User: The target is a DUF488 domain-containing protein from Actinomycetes.

Target sequence: MTQKHQVQVRRAYDDPAQNDGTRILVDRIWPRGVSKDKAELDDWLKELAPSSDLRKWYSHDPDKFEEFSRRYRDELKDDDHAEAFKQLKEYAKKGKLTLITASKRDDISDATVLKHVLDGKNSN

Starting minibinder: MVYDAVERLDDIFGYYWKRASKGQIPRLHEIFNYYLARVEEAAERGDVEGLRRLYRQAIADFDELMRSGNQ

All structures and effects on binding here come from a prediction model, not from laboratory experiments.

What does Phe13Tyr do to the binder?

Expert: Phe13, in the binder's first helix, rests against the target's Trp30 and Trp44. The mutant scores below the starting design and has no reliable bound position. Tyrosine adds only a hydroxyl, which may be hard to accommodate beside those rings.

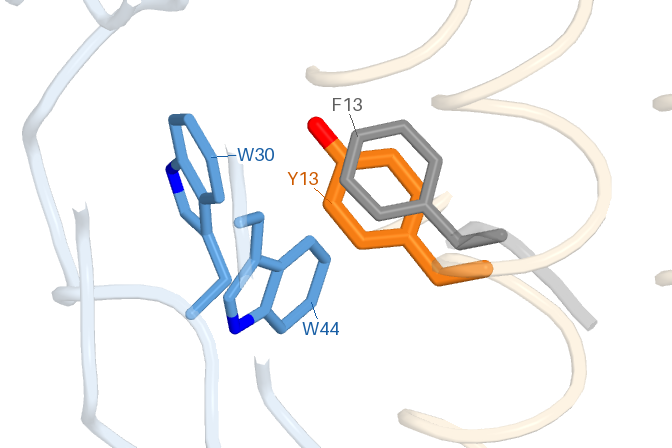
Phe13Tyr, with the old side chain gray, the new one orange, and target Trp30 and Trp44 blue. Throughout, dashed lines are the polar contacts of just the one model drawn; the discussion ignores those that don't recur across predictions.

User: What about Trp17Tyr, Pro26Trp and Leu36Gln together?

Expert: Trp17, in the first helix, touches target Trp30, Leu41, Asp43 and Trp44. In the second helix, Pro26 has no steady partner and Leu36 meets target Arg32. The predicted effect is negative. The binder's placement becomes uncertain, possibly because the smaller ring at 17 covers less surface, though no single edit can be blamed.

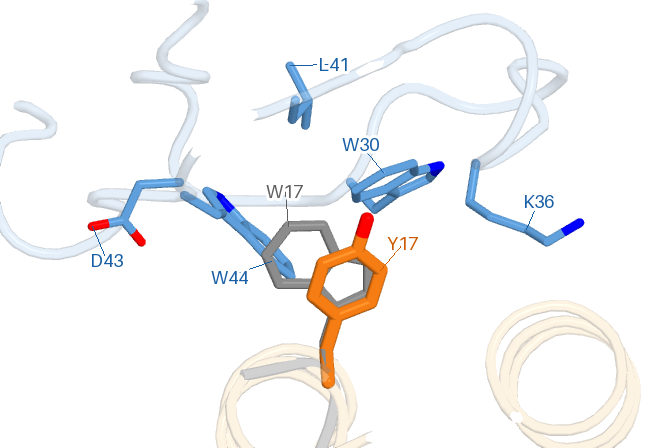
Trp17Tyr overlaid on the earlier pose, near target Trp30, Leu41, Asp43 and Trp44.

User: And Glu7Asp with Trp17Val and Lys18Tyr?

Expert: Along with Trp17's packing, this alters two charged contacts from the first helix. Glu7 touches target Arg28 and forms a salt bridge with target Arg55, while Lys18 pairs with target Asp43 and hydrogen-bonds to the backbone of target Trp44. The combination is a predicted loss, with no dependable pose. Shorter reach, lost charge or reduced packing could each contribute.

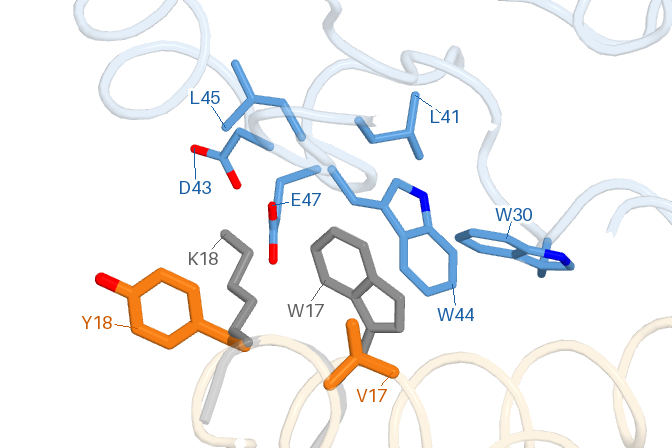
Trp17Val and Lys18Tyr on the earlier pose, beside target Trp30, Asp43 and Trp44.

User: How does Glu7Gly fare?

Expert: It removes the side chain that meets target Arg28 and Arg55, and is predicted to diminish binding. The model cannot place the mutant confidently. Glycine offers the arginines no negative charge and may also loosen the helix.

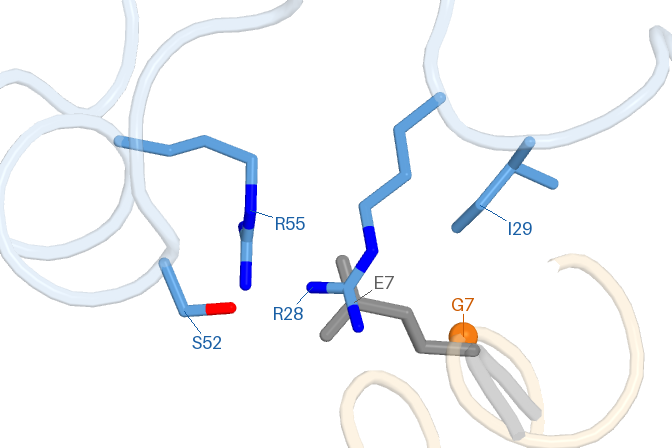
Glu7Gly with target Arg28, Ile29, Ser52 and Arg55.

User: What happens with Trp17Ile?

Expert: Trp17 spans the target patch of Trp30, Leu41, Asp43 and Trp44. This mutant scores below the running best, still the starting design. No clear binding arrangement emerges, which suggests that a small hydrophobic group cannot replace the broad indole ring.

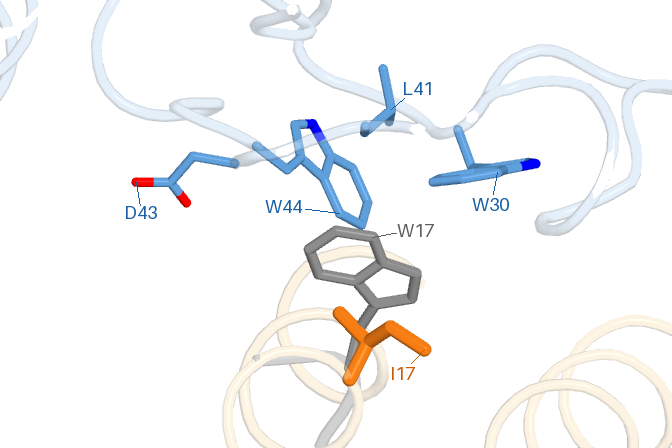
Trp17Ile on the earlier pose, among target Trp30, Leu41, Asp43 and Trp44.

User: What about combining Asp10Arg, Pro26Asp and His29Trp?

Expert: Asp10, in the first helix, touches target Ile29, hydrogen-bonds to the target's Trp30 backbone and pairs with its Arg32. In the second helix, His29 lies against target Trp30 and Lys36, while Pro26 makes no lasting contact. The predicted effect is negative, and the pose is uncertain. An arginine at 10 might repel target Arg32, but that edit is not isolated.

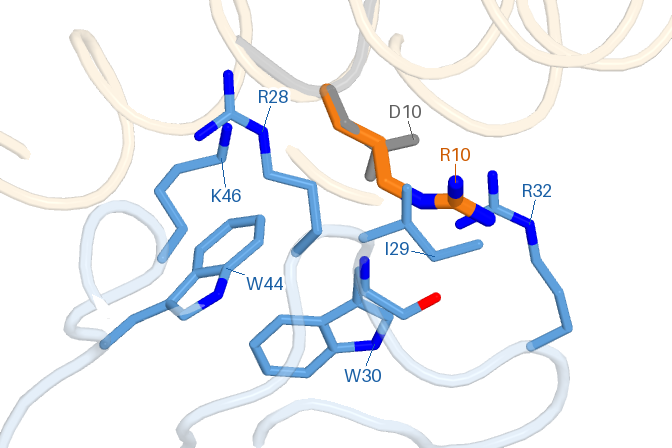
Asp10Arg on the earlier pose, near target Ile29, Trp30 and Arg32.

User: What does Leu36Trp do?

Expert: Leu36 leans on target Arg32. The edit brings a large predicted gain, and the mutant becomes the running best. Trp36 keeps the same partner, perhaps offering the arginine a broader face in this setting. Elsewhere, binder Trp17 gains a backbone hydrogen bond with target Lys36, and binder Ile25 reaches target Asp37.

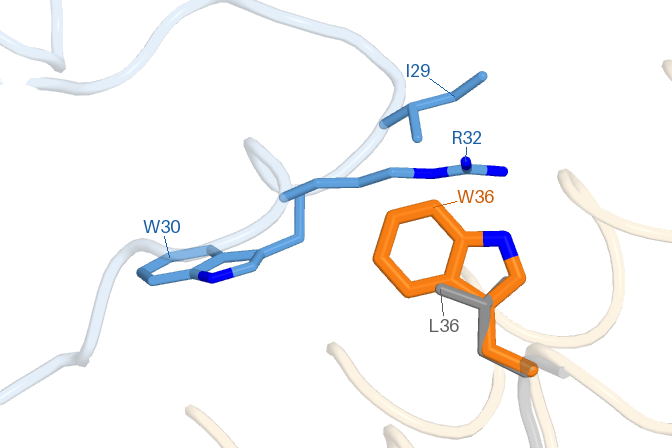
Leu36Trp with target Ile29, Trp30 and Arg32.

User: And Phe13Ser on that design?

Expert: Phe13 sits against target Trp30 and Trp44. The mutant scores far below the running best and lacks a trustworthy pose. Serine is probably too small and polar for this aromatic surface.

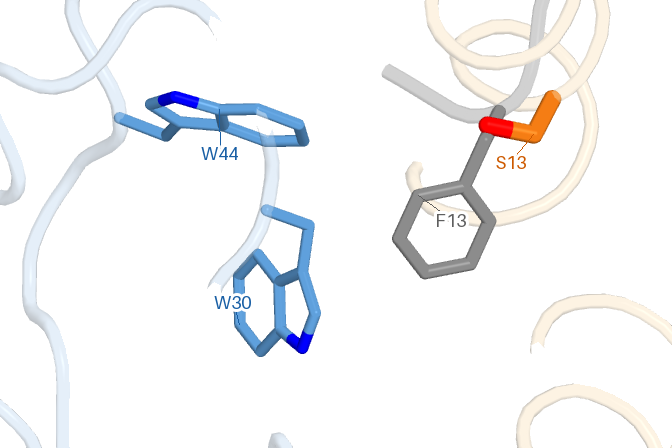
Phe13Ser beside target Trp30 and Trp44.

User: How about Glu40Trp?

Expert: Glu40, in the second helix, has no steady contact with the target. The predicted effect is strongly negative, with no reliable placement. Existing contacts don't explain this, although an acid may suit nearby target Arg32 better than a bulky ring does.

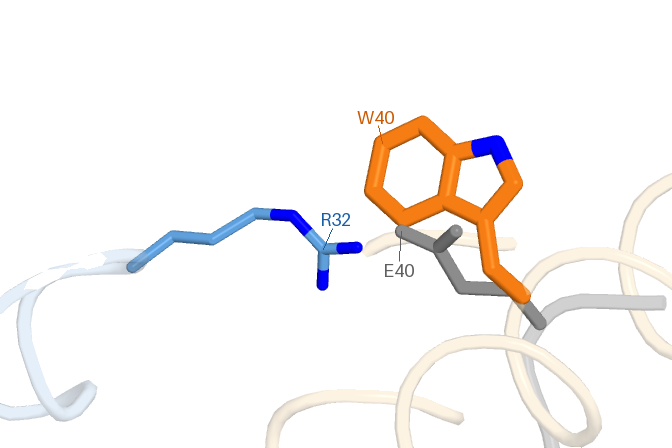
Glu40Trp near target Arg32.

User: What does Ile25Asp change?

Expert: Ile25, in the second helix, nestles against target Lys36 and Asp37. Aspartate is predicted to diminish binding sharply. The pose is unresolved, but a short acid plausibly sacrifices packing and repels target Asp37.

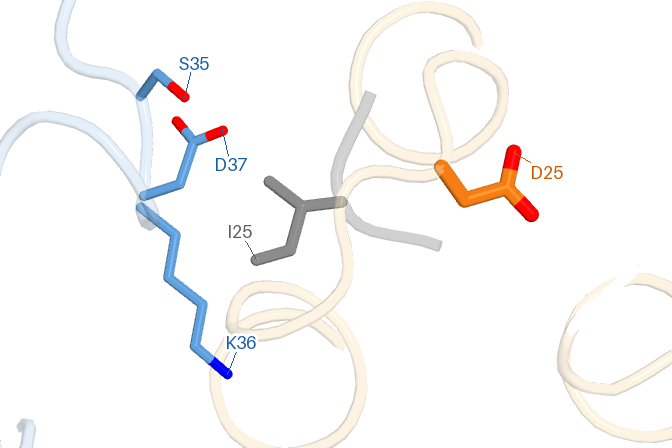
Ile25Asp on the earlier pose, with target Ser35, Lys36 and Asp37.

User: And Phe32Tyr?

Expert: Phe32, in the second helix, contacts target Trp30. This mutant scores far above the running best and replaces it, carrying Trp36 along. Tyr32 keeps the ring contact, and binder Asp10 now also touches target Trp44. The hydroxyl may help seat the binder, though these small contact changes don't fully explain the effect.

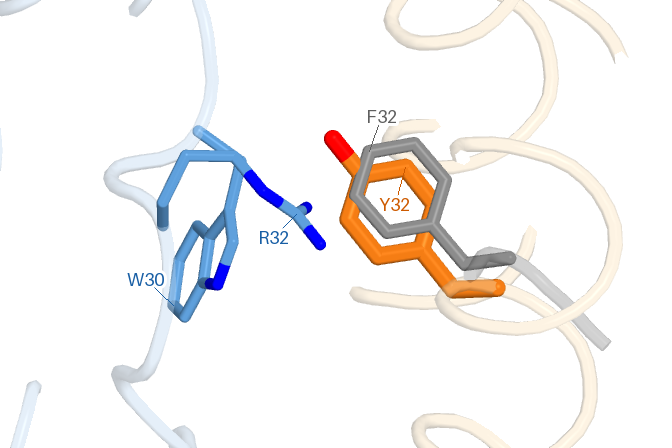
Phe32Tyr with target Trp30 and Arg32.

User: How does Trp17Gln fare?

Expert: Trp17 now touches target Trp30, Lys36, Leu41, Asp43 and Trp44, with a backbone hydrogen bond to that lysine. The result is a large predicted loss, and the binder finds no convincing position. Flexible, polar glutamine probably cannot cover this wide patch.

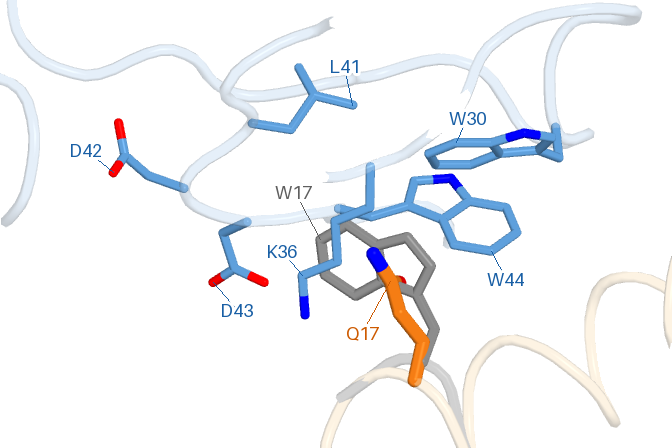
Trp17Gln on the earlier pose, among target Trp30, Lys36, Leu41, Asp43 and Trp44.

User: What about Asp10Asn?

Expert: Asp10 currently meets target Ile29 and Trp44 and hydrogen-bonds to the target's Trp30 backbone. The predicted effect is negative. Asn10 keeps those contacts and adds a bond to the target's Arg28 backbone, while binder Tyr32 gains one to the target's Trp30 backbone. However, binder Trp17 loses touch with target Leu41, which may outweigh the added hydrogen bonds.

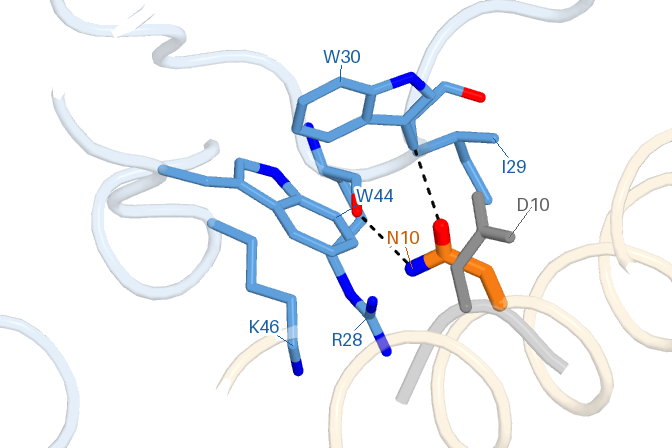
Asp10Asn with target Arg28, Ile29, Trp30 and Trp44.

User: What happens with Ile25Glu?

Expert: Ile25 supplies nonpolar contact with target Lys36 and Asp37. The mutant scores below the running best. Glu25 still touches the lysine and forms a salt bridge with it, but sits close to the aspartate. As with Ile25Asp, repulsion between like charges is a likely cost.

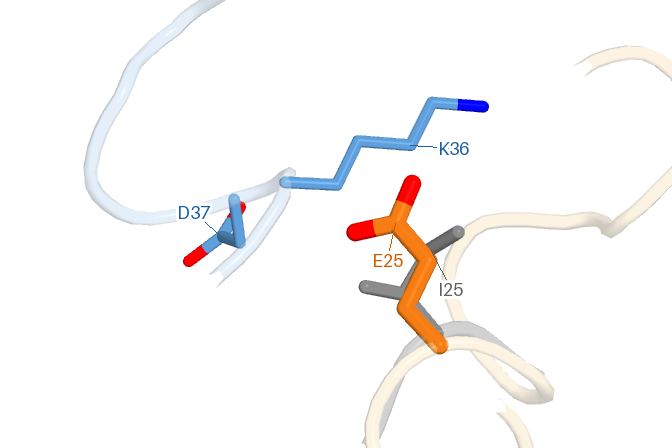
Ile25Glu beside target Lys36 and Asp37.

User: And Lys18Leu?

Expert: Lys18 pairs with target Asp43 and hydrogen-bonds to the target's Trp44 backbone. The edit is predicted to diminish binding greatly, leaving the placement in doubt. Leucine's side chain can make neither interaction, which is the probable cause.

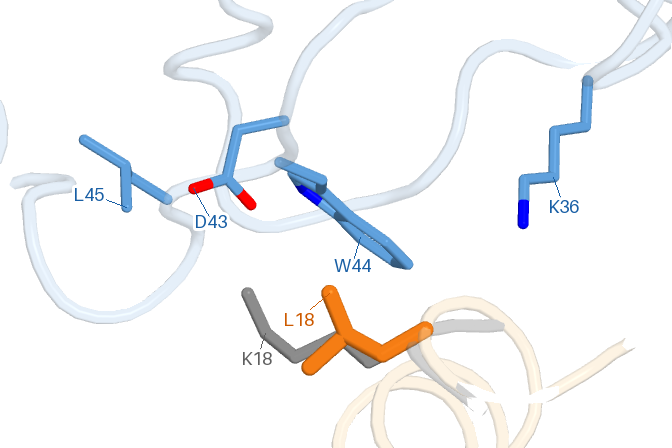
Lys18Leu near target Asp43 and Trp44.

User: What do Met1Ser, Asp10Asn and Trp36Leu do together?

Expert: Met1, at the binder's tip, has no steady partner. Asp10 meets target Ile29, Trp30 and Trp44, and Trp36 rests on target Arg32. The set is predicted to boost binding and becomes the running best.

Ser1 stays free, Asn10 retains the aspartate's contacts, and Leu36 only grazes target Arg32, which now forms a salt bridge with binder Glu40. Binder Glu7 trades its bridge to target Arg55 for a hydrogen bond to target Ser52. No one edit earns the credit. Since Asp10Asn alone is a predicted loss and Leu36Trp an earlier predicted gain, these positions seem to depend on their surroundings.

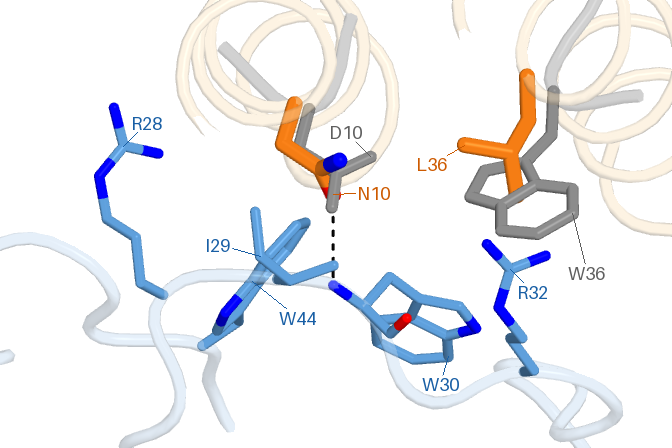
Asp10Asn and Trp36Leu with target Ile29, Trp30, Arg32 and Trp44.

User: How about Arg45Lys?

Expert: Arg45, in the second helix, makes no lasting target contact. Predicted binding is essentially unchanged, and the running best stays. Lys45 has no steady partner either, so this swap of like charges probably matters little.

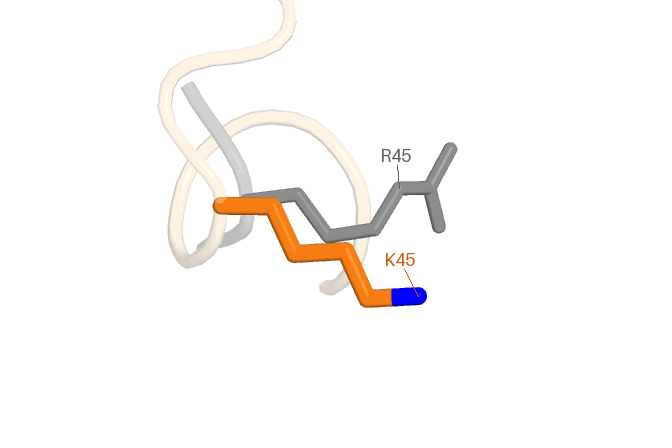
Arg45Lys, with no target residue close enough to draw.

User: Which design is best overall?

Expert: It is the one carrying Met1Ser, Asp10Asn and Phe32Tyr, with position 36 back at leucine. It scores far above the start, and its interface is confidently predicted.

Its sequence: SVYDAVERLNDIFGYYWKRASKGQIPRLHEIYNYYLARVEEAAERGDVEGLRRLYRQAIADFDELMRSGNQ

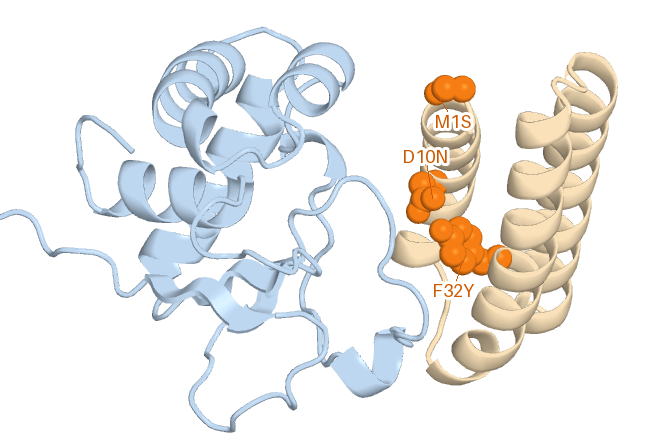
The final complex, with the target pale blue, the binder pale orange and side chains that differ from the start as orange spheres.

User: What does this target want from a binder?

Expert: The predictions favor aromatic packing around target Trp30 and Trp44, supplied by the binder's Phe13, Trp17 and Tyr32. Ring choice is specific to the site: tyrosine is preferred over phenylalanine at 32, but the reverse holds at 13.

Around that core, they favor binder Lys18 facing target Asp43, binder Glu7 near target Arg28 and Ser52, and nonpolar Ile25 against target Lys36 and Asp37. The best model also pairs binder acids with target bases: Asp4 with Lys56, Asp11 with Arg28 and Lys46, and Glu40 with Arg32. Binder position 10 suits a small polar group that bonds to the target's Trp30 backbone, and is best judged together with position 36.

The predictions argue against shrinking the binder's Phe13 or Trp17, removing the charge at 7 or 18, placing an acid at 25, or putting tryptophan at 40.